The target is a baseplate protein J-like domain-containing protein.

Target sequence: MADRRAFMAYDIENQIADTEGKTAGKIYEKIIDITSAEIKLLVTAPKLLVDAPGTKKVLEFVSAVLYIDYNSTTYDTNTSLTVQTVTGNTALSGAVTGTNFLHKTADAYTVMAPLGTAAGVVTDVNDGLELVAIGIPATGNSPMKIKIAYRIHDFN

Starting nanobody sequence: EVQLLESGGGEVQPGGSLRLSCAASGFTISSALMSWYRQAPGKQREWVSTILLDGEAVYAESVKGRFTISRDNAKNTLYLQMSSLRAEDTAVYYCAAAENSPELLRGVIYWGQGTLVTVKP

This is the structural model for those sequences.
Amino acid sequence: MADRRAFMAYDIENQIADTEGKTAGKIYEKIIDITSAEIKLLVTAPKLLVDAPGTKKVLEFVSAVLYIDYNSTTYDTNTSLTVQTVTGNTALSGAVTGTNFLHKTADAYTVMAPLGTAAGVVTDVNDGLELVAIGIPATGNSPMKIKIAYRIHDFN
Amino acid sequence: EVQLLESGGGEVQPGGSLRLSCAASGFTISSALMSWYRQAPGKQREWVSTILLDGEAVYAESVKGRFTISRDNAKNTLYLQMSSLRAEDTAVYYCAAAENSPELLRGVIYWGQGTLVTVKP
Repeated sequence: MADRRAFMAYDIENQIADTEGKTAGKIYEKIIDITSAEIKLLVTAPKLLVDAPGTKKVLEFVSAVLYIDYNSTTYDTNTSLTVQTVTGNTALSGAVTGTNFLHKTADAYTVMAPLGTAAGVVTDVNDGLELVAIGIPATGNSPMKIKIAYRIHDFN
Repeated sequence: EVQLLESGGGEVQPGGSLRLSCAASGFTISSALMSWYRQAPGKQREWVSTILLDGEAVYAESVKGRFTISRDNAKNTLYLQMSSLRAEDTAVYYCAAAENSPELLRGVIYWGQGTLVTVKP
């Protein structure tokens, strides 16, 4: 006869798997450190966050949390950040404006939410995720981190 | 009209040197983020070096210590001095300029047509 403890563990594991992506699509998280020099380059040299997942797979941008480690000189207010696809250059997140993040004069956190358009938050097949800037800062010396949450979808 | 005209590419032996130039017109290079990129056959375009708006030069790790980016503001020209060239440096090299557009509240990127550098065995 089935062990009651095994049955309860199976129920809990299935529920945890659904919330942790074991059976319903796992959410991956990755932290990327970005130097102040790299921040100033983002318009022309976007920062790779997640590599393309391989043939016949797509990535879903779920969310990100941005952290600025304030040093001594703030960035310009006109510099916003967005997550986009590497090859297609398609925005998958809303913009985080400079006033809400890079222009801060103390350590700060900001959430980067997925874009709610019909294009969705999924890459084309075998395309990655990168951070890009809108506007080029002339000043600023604070490094940042981005903690990106994403899913990998394989329909084979 | 913004234009970027690269020159100085050619064939060199391993360990050799080349100096690339990028003559800019239609804008002042000291107010733009000026960069060099390269693209080897069958590969994606790769960042090489940039002069930041504050004048700091930054380099990709693969070229650090071998390449030097500089600009001559009077001639409105960007340079890339390449030395200790290797076979893996073979690529088309592109000049790029990025400046803020007040109308778009974003950076606008202009590209040159590229100049070929071939490092022969």

Every structure and every change in binding described here is computed, not measured.

## Trial 1

The starting nanobody, the first parent, receives Leu52→Asn/Ile109→Thr. Its Leu52, in CDR2, rests against Ala37, Lys40 and Leu41 of a target helix, and its Ile109, in CDR3, against Thr44. The predicted effect on binding is to weaken it greatly. The variant cannot be placed reliably on the target. Lost nonpolar contact is a plausible cause, though neither substitution can be singled out.

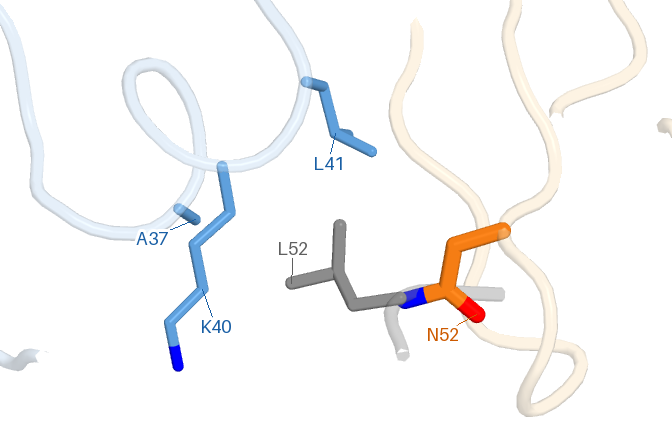
Leu52→Asn, with the old side chain gray, the new one orange, and target Ala37, Lys40 and Leu41 blue. In every panel, a dashed line is a polar contact in that particular model; the description keeps to bonds found in a majority of the models.

## Trial 2

Leu105→Tyr/Arg106→Ile alters two CDR3 neighbors: Leu105 grazes target Ile134, and Arg106 lies against it. With these swapped in, the binder is expected to bind much like the parent, which is retained. Both new side chains contact Ile134, and Ile106 also reaches target Val43. They may simply replace the nonpolar contact that arginine's long stem already supplies.

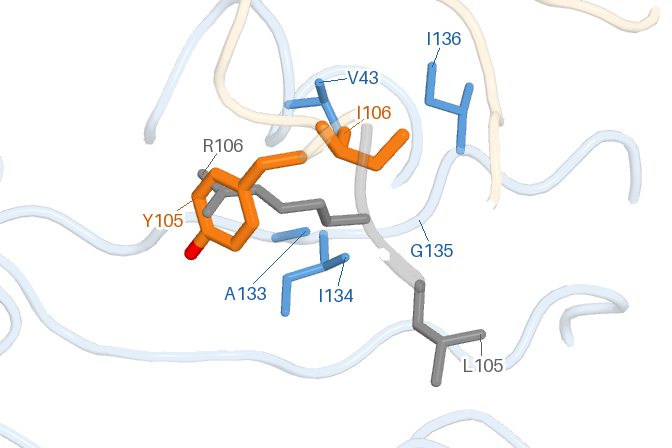
Leu105→Tyr/Arg106→Ile beside target Val43 and Ala133 through Ile136.

## Trial 3

Ile109→Trp enlarges the CDR3 side chain that meets target Thr44. The variant shows poorer predicted binding and is set aside. No dependable model of the complex emerges, but the rigid indole may be too large for the space beside the helix.

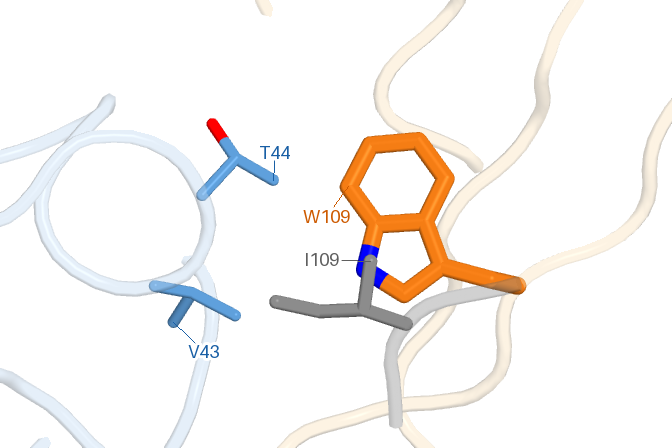
Ile109→Trp near target Val43 and Thr44.

## Trial 4

Leu53→Ile/Ala98→Val changes a CDR2 leucine lying against target Ile136 and Ala138, and a CDR3 alanine that brushes Val43, Thr44 and Ile136. In the presence of this pair, modelled binding appears sharply diminished, and the parent stands. The new contacts are uncertain. Both replacements branch close to the backbone, and either might crowd the approach to Ile136.

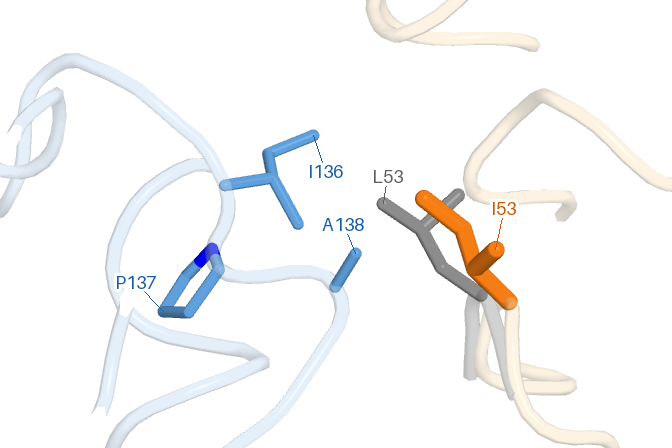
Leu53→Ile beside target Ile136, Pro137 and Ala138.

## Trial 5

Leu53→Trp alone replaces the leucine that touches target Ile136 and Ala138. The binder bearing it is predicted to engage the target far less tightly than the parent does, and is dropped. Its position on the target is unresolved, but a bulky double ring probably fits poorly against this stretch of the target.

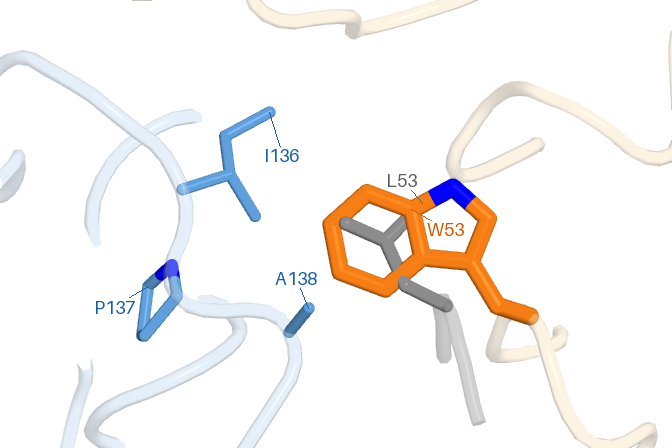
Leu53→Trp with target Ile136, Pro137 and Ala138.

## Trial 6

Ala98→Ile enlarges the small CDR3 side chain in light contact with target Val43, Thr44 and Ile136. Binding of this variant is computed to be far weaker than that of the parent, so alanine stays. No reliable arrangement is found. Position 98 faces the meeting of the target's helix and loop, where there may be room for little more than a methyl group, which could also explain trial 4.

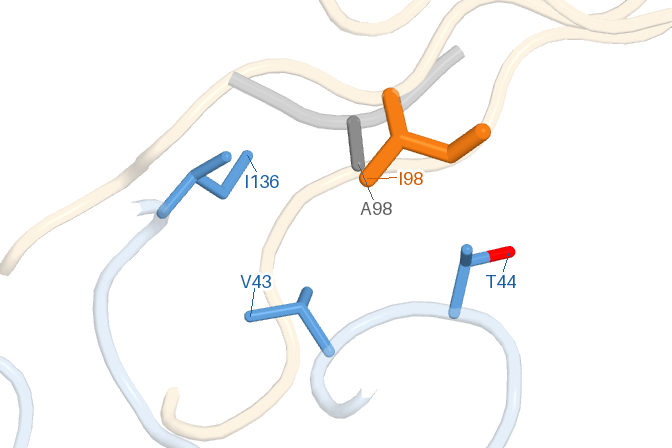
Ala98→Ile among target Val43, Thr44 and Ile136.

## Trial 7

Leu33→Asp puts a charge in CDR1, where leucine contacts target Thr44 and Ile136. What this does to predicted binding is weaken it, and leucine is kept. The aspartate's contacts cannot be assigned, but burying a carboxylate against a largely nonpolar surface would cost it its water with little in return.

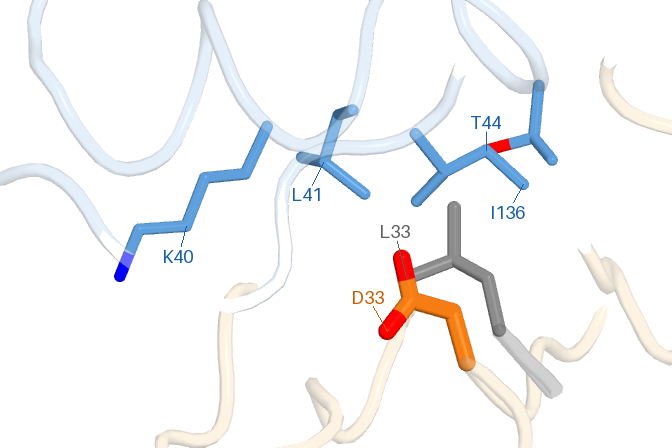
Leu33→Asp facing target Lys40, Leu41, Thr44 and Ile136.

## Trial 8

Leu105→Ile/Arg106→Phe returns to the leucine that skims target Ile134 and the arginine that rests on it. Swap in this pair and the binder ends up much weaker in the prediction, leaving the parent in place. The bound geometry is uncertain. Since trial 2 tolerates the loss of both original side chains, the shapes of the replacements are the likelier difficulty.

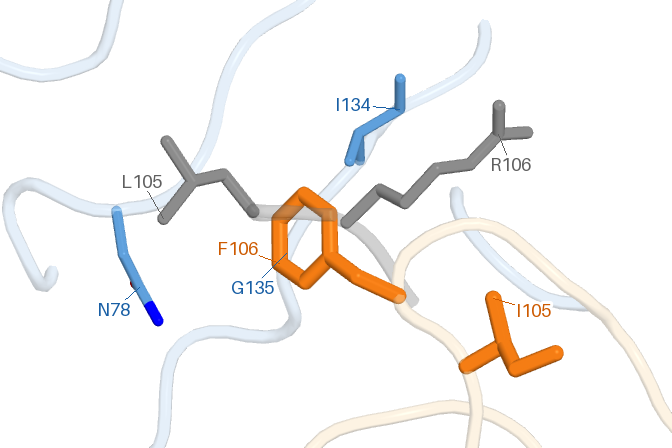
Leu105→Ile/Arg106→Phe near target Asn78, Ile134 and Gly135.

## Trial 9

Val58→Trp/Arg106→Trp replaces a CDR2 valine touching target Leu41 and the arginine touching Ile134. The variant shows far poorer computed binding and is not carried forward. It has no well-defined placement. Either indole might obstruct a close fit, and their effects cannot be separated.

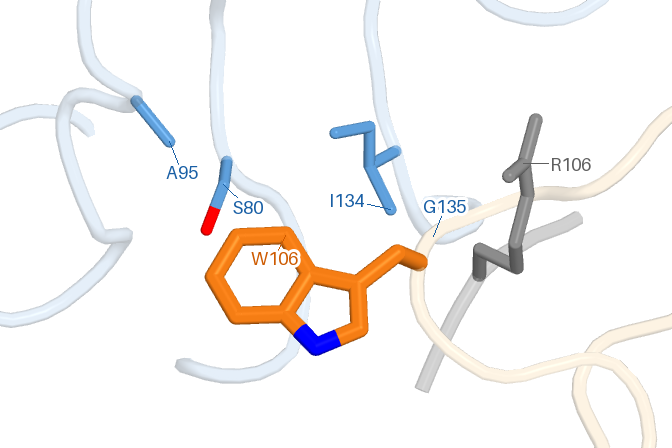
Arg106→Trp with target Ser80, Ala95, Ile134 and Gly135.

## Trial 10

Glu99→Met removes a charge from a CDR3 position that only grazes target Ile136. With methionine present, predicted binding appears enhanced, and this variant becomes the parent. Met99 touches Ile136 just as lightly, but binder Gly107 gains a backbone-to-backbone hydrogen bond with target Ile134. The benefit may therefore be indirect, arising from how CDR3 settles against the target loop.

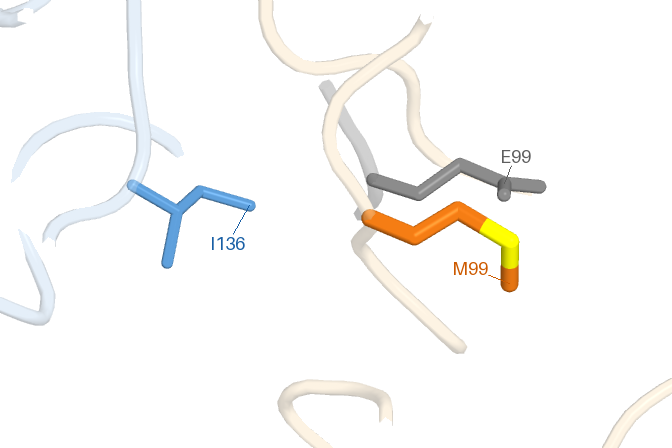
Glu99→Met beside target Ile136.

## Trial 11

Leu53→Arg/Met99→Arg introduces positive charges where the parent's Leu53 meets target Ala138 and its Met99 brushes Ile136. The binder bearing both is expected to hold the target less tightly than the parent, which is retained. Arg53 keeps the Ala138 contact and hydrogen-bonds to the backbone of target Ile136 and Pro137, Arg99 still brushes Ile136, and binder Leu33 gains contact with target Leu41. These contacts do not explain the loss, which might reflect the cost of desolvating charges or of giving up methionine.

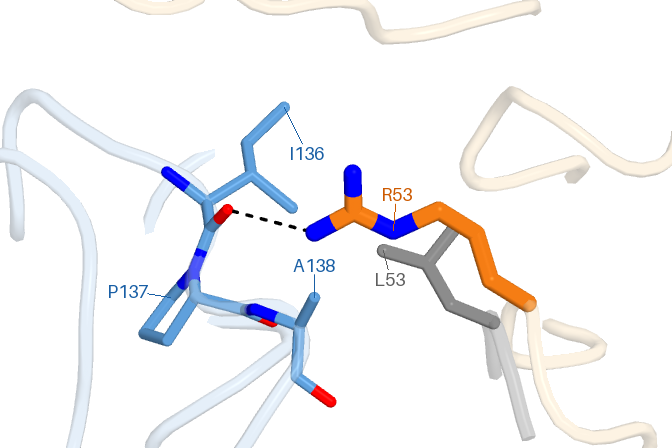
Leu53→Arg alongside target Ile136, Pro137 and Ala138.

## Trial 12

Leu33→Lys/Leu52→Trp replaces two leucines, the first against target Ile136 and the second against Ala37, Lys40 and Leu41. For this variant, modelled binding is far weaker than the parent's, and both leucines stay. No trustworthy structure results. A charge beside Ile136, excess bulk against the helix, or both could be responsible.

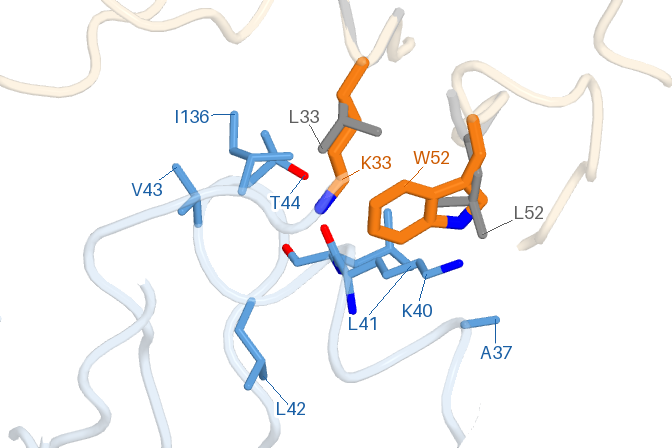
Leu33→Lys/Leu52→Trp laid onto the parent's pose, with target Ala37, Lys40 through Thr44, and Ile136.

## Trial 13

Leu53→Gln/Gly107→Ala changes the leucine touching target Ala138 and the CDR3 glycine whose backbone bonds to Ile134. Their predicted effect is to strengthen binding, and both pass into the new parent. Ala107 preserves the hydrogen bond and adds contacts with target Val43 and Ile136. Gln53 only skims Ile136, and binder Ile109 loses contact with target Thr44. The added methyl plausibly fills a small hollow between helix and loop, although its contribution is not isolated.

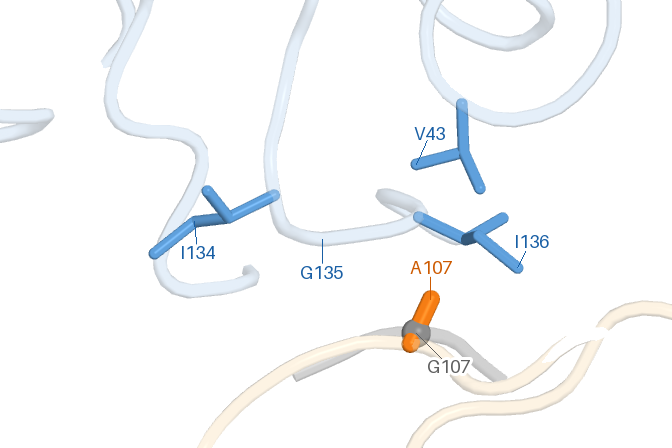
Gly107→Ala with target Val43, Ile134, Gly135 and Ile136.

## Trial 14

Leu33→Met/Ala107→Phe alters the leucine against target Thr44 and Ile136, and the alanine that touches Val43 and Ile136 while bonding to Ile134. With these exchanged, the nanobody is predicted to end up a much weaker binder, so the parent stands. The complex cannot be modelled with confidence. A phenyl ring may overfill the alanine's site, though methionine could also contribute.

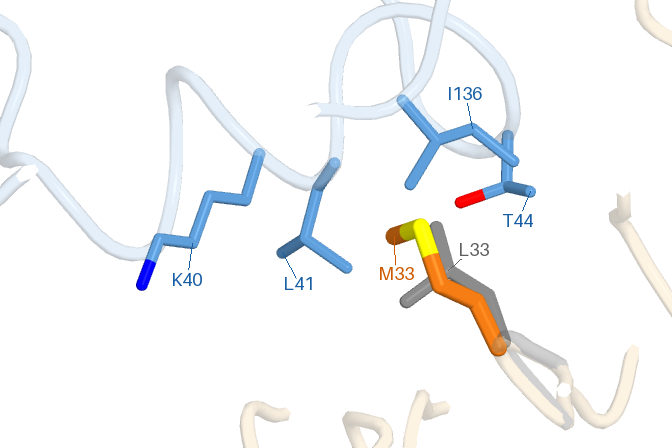
Leu33→Met laid onto the parent's pose, near target Lys40, Leu41, Thr44 and Ile136.

## Trial 15

Arg106→Ile/Ile109→Leu changes side chains that now lie against target Ile134 and Val43, respectively. The variant shows poorer predicted binding and is set aside. Ile106 maintains the Ile134 contact, whereas Leu109 scarcely reaches Val43. Because Ile106 is tolerated in trial 2, albeit in a different setting, altered branching at position 109 is the likelier cause.

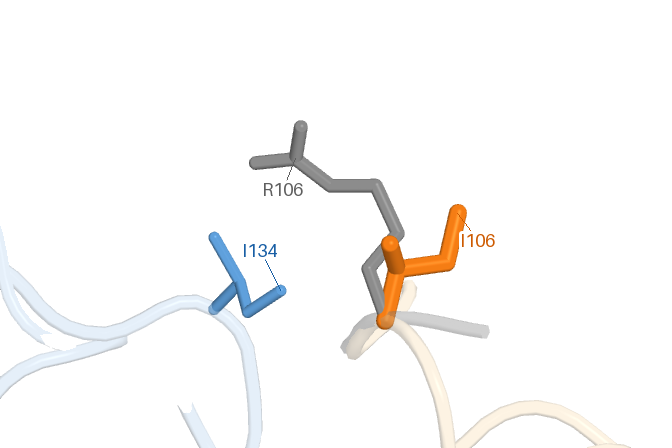
Arg106→Ile beside target Ile134.

## Trial 16

Thr50→Tyr/Asn100→Phe replaces a CDR2 threonine touching target Leu41 and a CDR3 asparagine that rests on Ile136 and hydrogen-bonds to its backbone. In their presence, computed binding appears greatly diminished, and neither is kept. The new contacts are unresolved. Phenylalanine's side chain cannot make asparagine's hydrogen bond, and tyrosine may collide with the helix, so either could account for the loss.

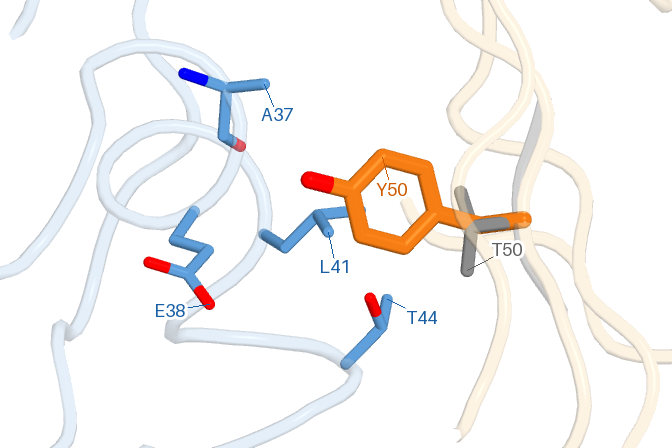
Thr50→Tyr laid onto the parent's pose, with target Ala37, Glu38, Leu41 and Thr44.

## Trial 17

Gln53→Asp/Ala107→Val changes the glutamine grazing target Ile136 and the alanine seated against Val43 and Ile136. The binder bearing this pair is predicted to engage far less tightly than the parent, which remains. No convincing placement is obtained. Valine might push the backbone away from its hydrogen bond with target Ile134, and aspartate may be unwelcome near nonpolar Ile136.

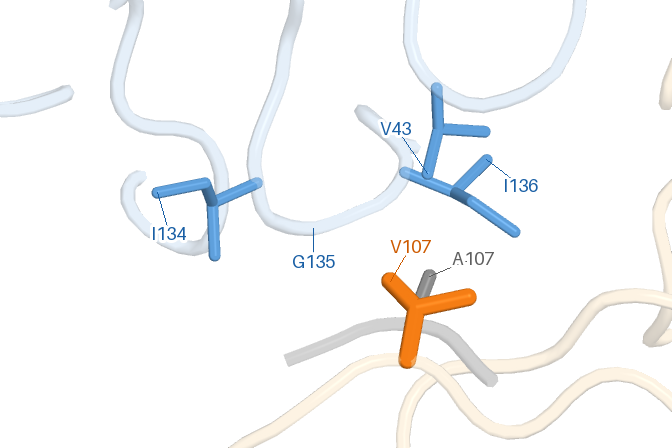
Ala107→Val among target Val43, Ile134, Gly135 and Ile136.

## Trial 18

Val58→Tyr/Leu105→Gly enlarges the valine against target Leu41 and removes a side chain that only brushes Asn78 and Ile134. This variant's binding is computed to be stronger than the parent's, and both substitutions are kept. Tyr58 spans target Ala37 and Leu41, while Gly105 lightly touches Ile134. Binder Thr50 gains a hydrogen bond to target Thr44, and binder Leu52 gives up Ala37 and Leu41. The ring seems to take over that part of the helix, although glycine's flexibility may also help.

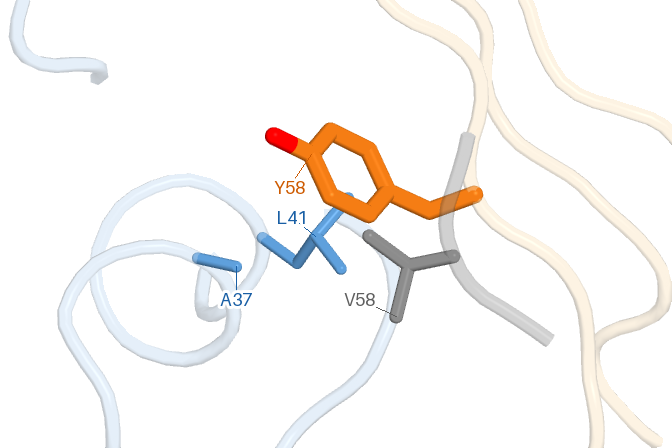
Val58→Tyr beside target Ala37 and Leu41.

## The resulting design

The best design is that of trial 18. It carries Leu53→Gln/Val58→Tyr/Glu99→Met/Leu105→Gly/Gly107→Ala, has a confidently modelled interface, and is predicted to bind far better than the starting nanobody.

Final sequence: EVQLLESGGGEVQPGGSLRLSCAASGFTISSALMSWYRQAPGKQREWVSTILQDGEAYYAESVKGRFTISRDNAKNTLYLQMSSLRAEDTAVYYCAAAMNSPELGRAVIYWGQGTLVTVKP

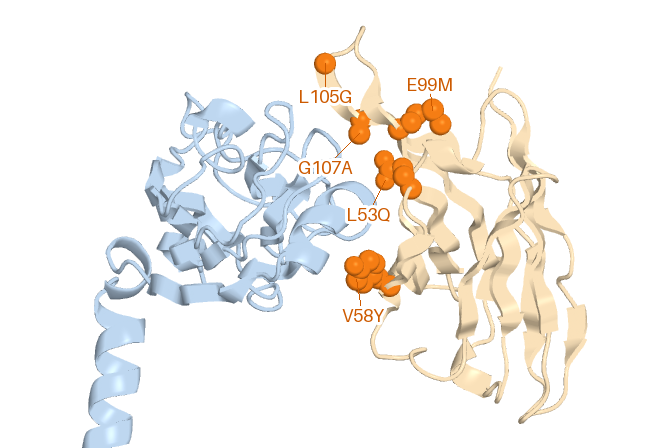
The final complex, with the target pale blue, the binder pale orange, and side chains that differ from the start as orange spheres.

The predictions favor a closely fitted, mostly nonpolar surface covering the target's helix from Ala37 to Thr44 and its loop from Ile134 to Ile136. Along the helix, binder Trp47, Thr50 and Tyr58 gather around target Leu41, while binder Leu52 meets Lys40 and binder Ile109 meets Val43. The hydroxyls of binder Tyr37 and Thr50 supply hydrogen bonds to target Thr44. Along the loop, binder Asn100 and Ala107 bond to the target's backbone, and binder Arg106 covers Ile134, a contact that isoleucine can also make.

Where helix and loop meet, the favored binder side chains are aliphatic and modest in size: leucine at 33, alanine at 98 and 107, and isoleucine at 109. Methionine is preferred to glutamate at 99, while Gln53, Tyr58, Gly105 and Ala107 are supported only as members of pairs. The clearest things to avoid are a negative charge at 33, a bulky residue at 98, and tryptophan at 53 or 109. Paired substitutions also caution against exceeding alanine at 107 and against aromatic rings at 50, 52, 100 or 106.